Scientist: The target is a HicA-family addiction module toxin from unclassified Elusimicrobiota: MSHLIPLHWQRIEKAILHFGCKYIGQEGSHRKYWREGFTRPIILPVYKEVPKFIIAQIIKKYVKVLGIIFPIDKS

The starting minibinder is: EEDYSSNEKLLYALVEINKAFTSKPDARPILRRARSLLVDVAKENGFSEEFIEKIANSSPDESLEAVKYILEELQ

Predicted structure:
């Protein structure tokens, strides 16, 4: 059965960059990425196995920022 | 060999959804790729056929809502 699993940080980074984010720095073992529309940067731990809850947080941030940049008119 | 994990498929579906919002001349193949990734995630994680068909015919904003729903169900 397929389910959510940890991923290597570089696989996640590849998707972040394709999403249009830019690397803006690193603090300790955590890399920072940003694009217009974010209020705070994406924080990516440089881990061999990035935990699924961190990946889920990144996905939620993508969903939120897309809703801000491309607001859906539901009036 | 190995399929992408559901987490990776979700990340790349969001990459494609983002492109679909910004790709004026021909967003159809981009959206189809996003839909295909989300359908795969929904099938491999046991979501209903009704939900899967909804994803397969979704607009970019409906696809975005589907990502949110999938995450909430799989957490």
């Amino acid at each position: 059965m397929s389910h959510l699993i940890p991923l290597h940080w570089q696989r996640i980074e590849k998707a972040i960059l394709h999403f249009g984010c830019k690397y803006i720095g690193q603090e300790g073992s955590h890399r920072k990425y940003w694009r217009e529309g974010f209020t705070r940067p994406i924080i990516l731990p440089v881990y061999k196995e990035v935990p699924k809850f961190i990946i889920a947080q990144i996905i939620k941030k993508y969903v939120k920022v897309l809703g801000i940049i491309f607001p859906i008119d539901k009036s | 060999e190995e399929d992408y994990s559901s987490n990776e498929k979700l990340l790349y579906a969001l990459v494609e959804i983002n492109k679909a919002f910004t790709s004026k001349p021909d967003a159809r193949p981009i959206l189809r790729r996003a839909r295909s990734l989300l359908v795969d995630v929904a099938k491999e994680n046991g979501f209903s056929e009704e939900f899967i068909e909804k994803i397969a015919n979704s607009s970019p904003d409906e696809s975005l809502e589907a990502v949110k729903y999938i995450l909430e169900e799989l957490q």

Where do they meet?

Colleague: Binder helices 1 and 4 cover a largely hydrophobic target surface, including L4, A15, F19, I59, V63 and L66, bordered by R11, R35 and K60. All structures and binding effects here are computed rather than measured, and may be mistaken.

Scientist: True or false: swapping N7S+E8F in binder helix 1 would cost predicted binding.

Colleague: True, so the start remains the running best. S7 keeps the hydrogen bond to the target's I5 backbone but loses its L4. F8 touches the target's R11 but cannot form glutamate's salt bridge. Either loss could matter.

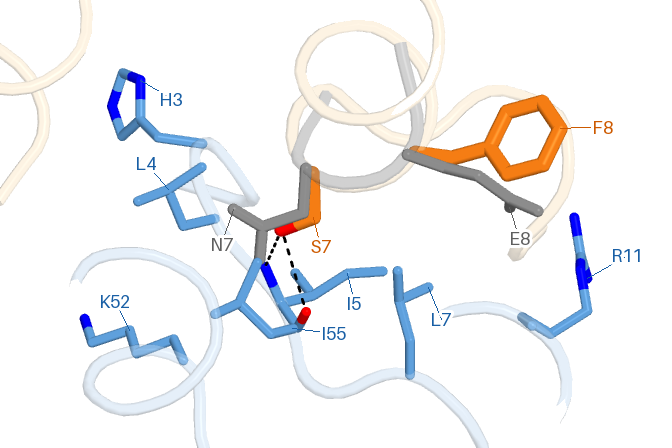
N7S+E8F near target L4, I5 and R11, with old side chains gray, new ones orange and target residues blue. In every panel, a dashed line is a polar contact in that particular model; the text follows the consensus of the predictions, so the two can differ.

Scientist: Is L64I, in helix 4, predicted to be the better binder?

Colleague: Yes, and it becomes the running best. Both isomers touch the target's V63 and L66, and binder L14 now reaches L66 too. Isoleucine's earlier branching may suit this nonpolar patch.

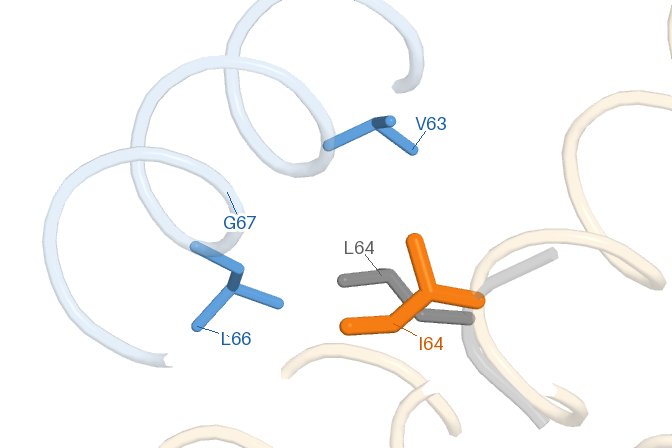
L64I beside target V63 and L66.

Scientist: A labmate thinks L14V+K68R binds more poorly. Do the predictions agree?

Colleague: They do, so we drop it. In helix 1, the shorter V14 keeps the target's Y62 and gains F19, but loses I59, V63 and L66, possibly leaving a gap. In helix 4, R68 only grazes the target's V63, which lysine lay against.

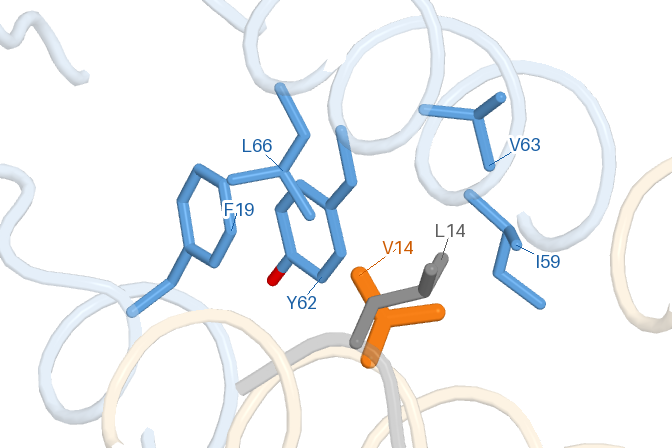
L14V among target F19, I59, Y62, V63 and L66.

Scientist: True or false: V15I+L71V would weaken modelled binding.

Colleague: True, by a lot. In helix 1, I15 adds the target's A15 to H18 and F19. In helix 4, V71 still meets the target's A56, I59 and K60, perhaps less snugly. Binder L14 loses target L66, but the contacts hardly explain so large a fall.

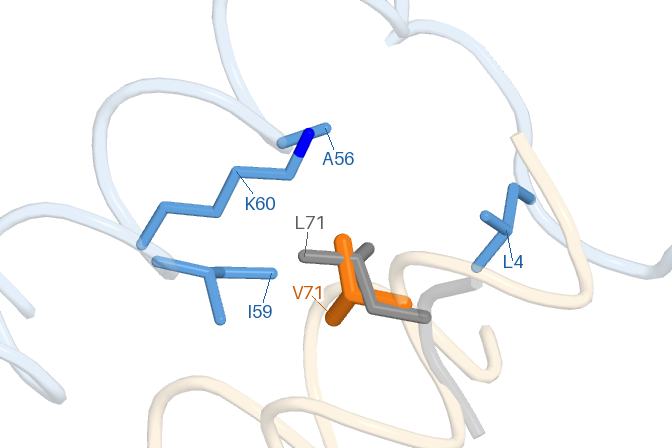
L71V facing target A56, I59 and K60.

Scientist: Does L14W+Q75S come out ahead?

Colleague: No, it is predicted far worse, with no reliable placement on the target. The terminal Q75 had no lasting contact, whereas L14 sat among the target's I59, Y62, V63 and L66. I suspect tryptophan is too bulky there, though the swaps aren't separated.

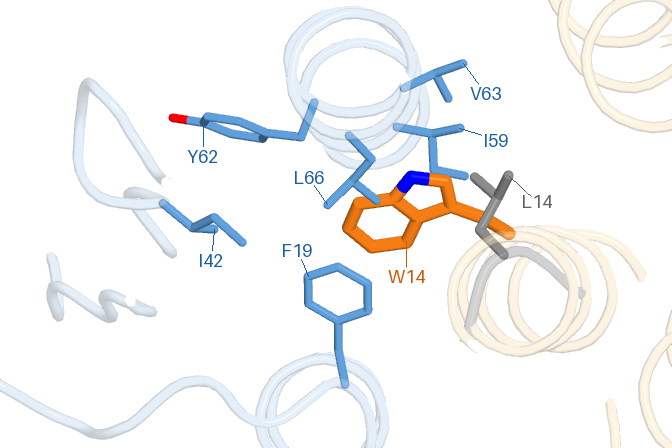
L14W amid target I59, Y62, V63 and L66.

Scientist: Would I be right to expect poorer binding from N18S+F21V, in helix 1?

Colleague: No, predicted binding is comparable, and the running best stays. S18 loses the target's L66 and the hydrogen bonds to its R35 and F19 backbone. V21 adds the target's I69 to F70, and binder I17 and I64 also reach F70, which may compensate.

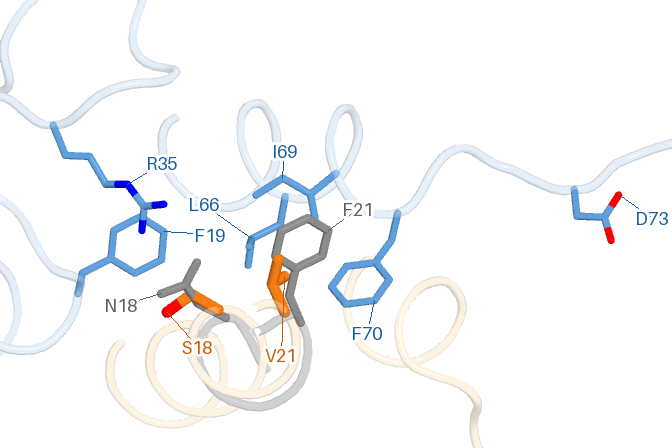
N18S+F21V near target F19, R35, I69 and F70.

Scientist: True or false: T22K would sacrifice some binding.

Colleague: False; predicted binding is retained, without a gain worth keeping. Neither side chain at this helix 1 position holds a target contact, so the added charge probably faces solvent.

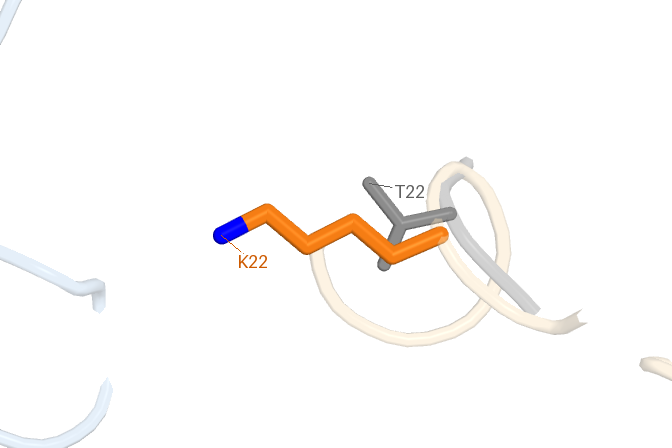
T22K, with no target residue near enough to draw.

Scientist: Is Y12W+D61S the better binder?

Colleague: Yes, predicted better, and both swaps carry forward. In helix 1, W12 gives up tyrosine's hydrogen bond to the target's A15 backbone, but its broader ring spans K14 as well as A15 and H18. In helix 4, S61 removes a charge beside the target's nonpolar F70, brushing it, P71 and I72. Either could help.

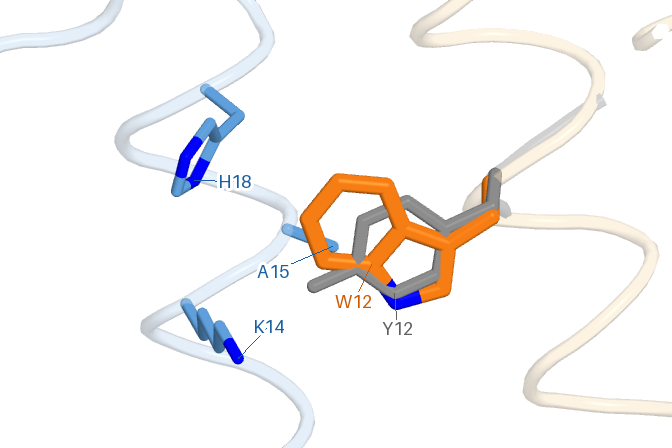
Y12W against target K14, A15 and H18.

Scientist: Suppose someone says E65M binds more poorly. Your opinion?

Colleague: Computed binding is comparable, so E65 stays. Both residues reach from helix 4 to the target's I72, and a greasier side chain apparently adds little.

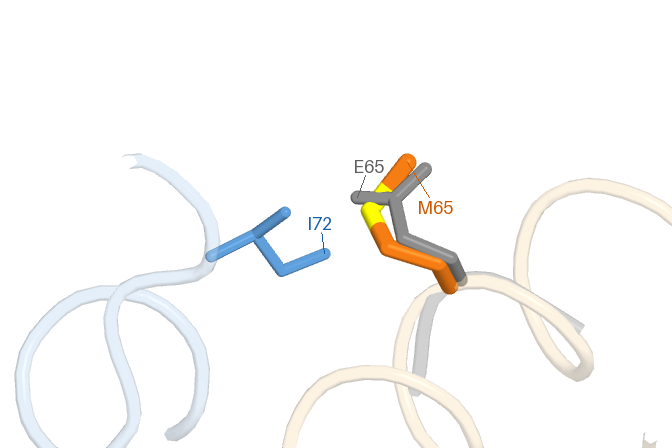
E65M beside target I72.

Scientist: True or false: this round's W12F+F21L would give up binding.

Colleague: True, binding is predicted to fall. F12 covers the same target residues, K14, A15 and H18, with a smaller ring. L21 keeps the target's F70 but loses I69, while binder L14 and I17 lose target L66. Thinner hydrophobic coverage may be responsible.

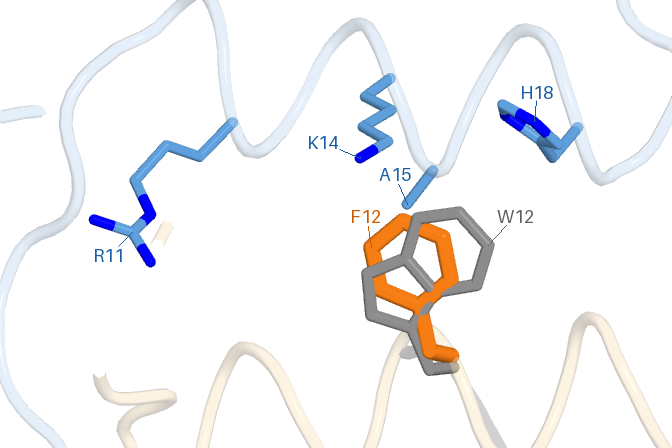
W12F next to target K14, A15 and H18.

Scientist: Is L10Q+L74N predicted to be an improvement?

Colleague: No, it is worse. Q10 in helix 1 puts a polar amide against the target's I59, and N74 in helix 4 loses its L4. Binder N7 also loses its hydrogen bond to target I5. These greasy surfaces probably prefer leucine.

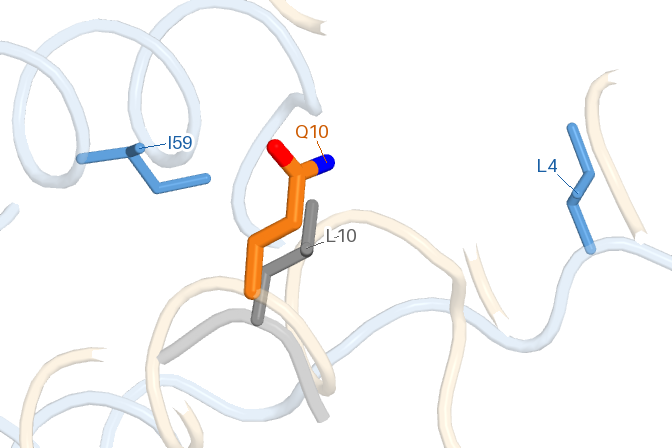
L10Q near target L4 and I59.

Scientist: Is it true that N18Q+E44D falls behind the running best?

Colleague: Yes, in the predictions. Q18 preserves the hydrogen bonds to the target's F19 backbone and R35, and D44 in helix 2 skims its H3, where glutamate had no stable contact. Binder L14 and I17 lose target L66, so the longer amide might disturb neighboring packing.

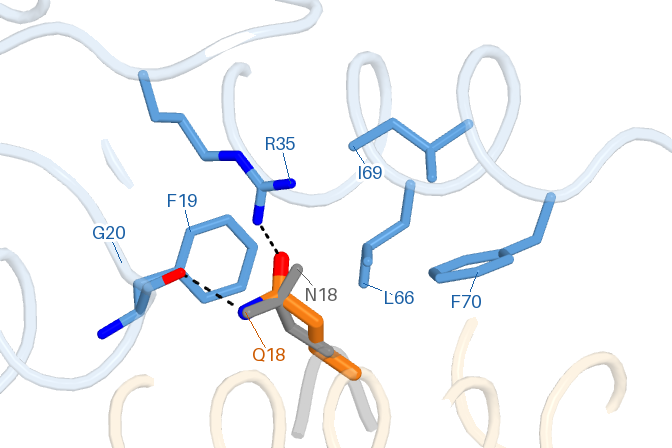
N18Q among target F19, R35 and L66.

Scientist: True or false: L10A+L11Y, in helix 1, would cost binding.

Colleague: True; the predicted loss is large, and no dependable complex emerges. Both leucines touched the target's I59, with L11 also meeting its A15 and Y62. Alanine may leave a hollow, while tyrosine may crowd the site.

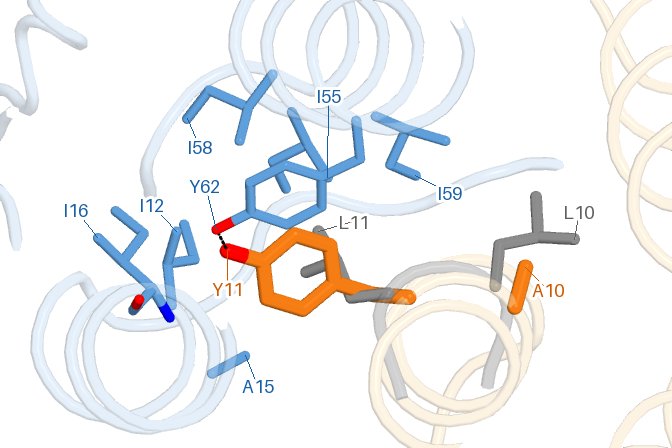
L10A+L11Y near target A15, I59 and Y62.

Scientist: Is D3R+Q75E, in the terminal loops, the better binder?

Colleague: Yes, predicted better, making it the running best. R3, like aspartate, scarcely meets the target's R11. E75 trades a glancing contact with the target's L4 for a salt bridge to its K60, and binder S6 gains a backbone hydrogen bond with target H3. The charge pairing is a plausible cause, but isn't isolated.

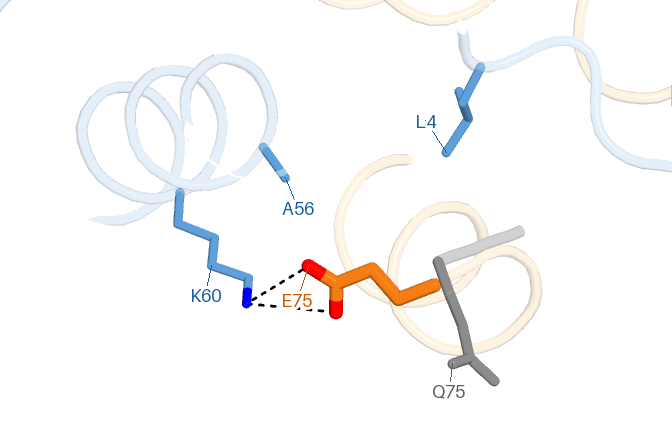
Q75E near target L4, A56 and K60.

Scientist: My labmate expects S5A to bind more poorly. Is that so?

Colleague: No, modelled binding is similar, and we keep S5. Either residue in this loop rests on the target's I5, so the hydroxyl seems dispensable.

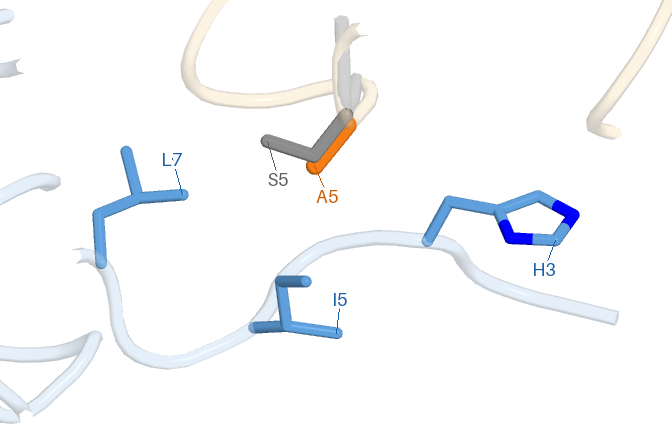
S5A beside target I5.

Scientist: True or false: N7M would reduce predicted binding.

Colleague: True. Methionine keeps the target's I55 and gains A56 and I59, but loses L4 and cannot make the side-chain hydrogen bond to the I5 backbone. Binder S5 and S6 also let go of target I5 and H3, suggesting that asparagine secures this loop.

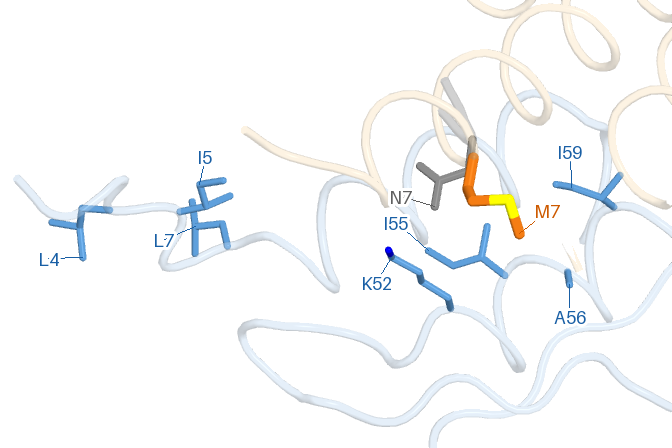
N7M among target L4, I5, I55 and I59.

Scientist: Does S6T+L71V make a better binder?

Colleague: No, it is predicted far worse. T6 in helix 1 shifts to the target's L4, losing the packing and backbone hydrogen bond with H3. V71 retains leucine's partners with less reach. Both could contribute.

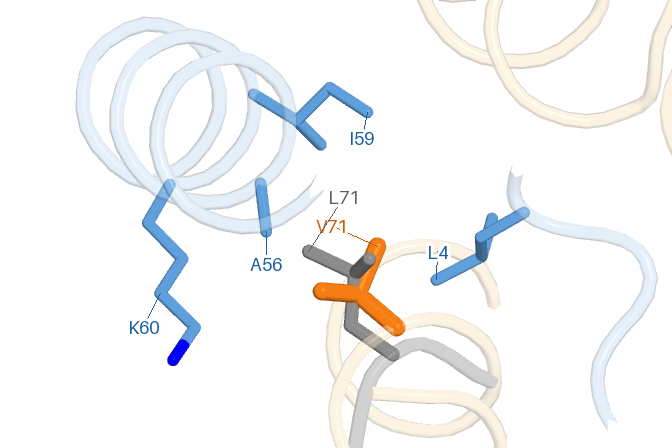
L71V near target L4, A56, I59 and K60.

Scientist: And is F21L+L71V poorer than the running best?

Colleague: Yes, it is predicted weaker. L21 again loses the target's I69, V71 keeps the same neighbors, and binder S6 comes away from target H3. Every design with L71V declines, which casts suspicion on it, though it never appears alone.

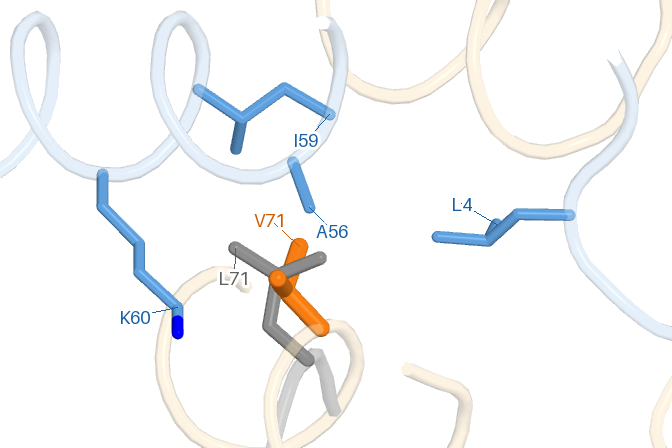
L71V opposite target A56, I59 and K60.

Scientist: Which design is best overall?

Colleague: The one with D3R+Y12W+D61S+L64I+Q75E, predicted to bind far better than the start, with a confidently modelled interface: EERYSSNEKLLWALVEINKAFTSKPDARPILRRARSLLVDVAKENGFSEEFIEKIANSSPSESIEAVKYILEELE

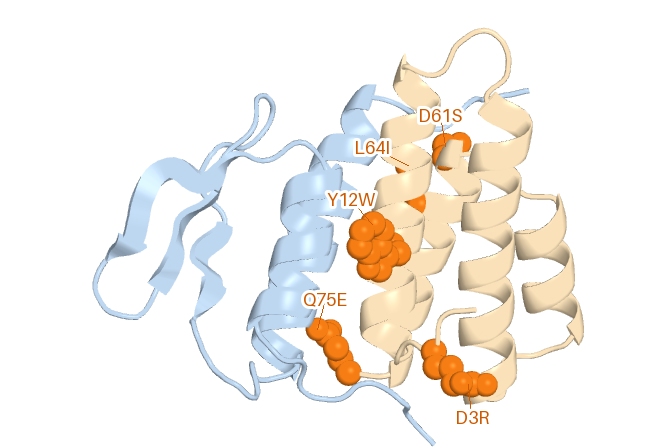
The final complex, with the target pale blue, the binder pale orange and changed side chains as orange spheres.

Scientist: So what does this target want?

Colleague: The predictions favor leucines at binder positions 10, 11, 14 and 71 around the target's I59, L74 against its L4, and isoleucine at 64 against its V63 and L66. They also favor a broad ring at binder 12, over target K14, A15 and H18.

Around that core, they favor binder N7 hydrogen-bonding to the target's I5 backbone, and glutamates at 8 and 75 pairing with its R11 and K60. Binder positions 5, 22 and 65 tolerate the alternatives tried.

They argue against shrinking the core leucines, replacing them with bulky rings or polar groups, or trading N7's hydrogen bond for grease. Only L64I and N7M shift the outcome as single swaps, so the other preferences are more tentative.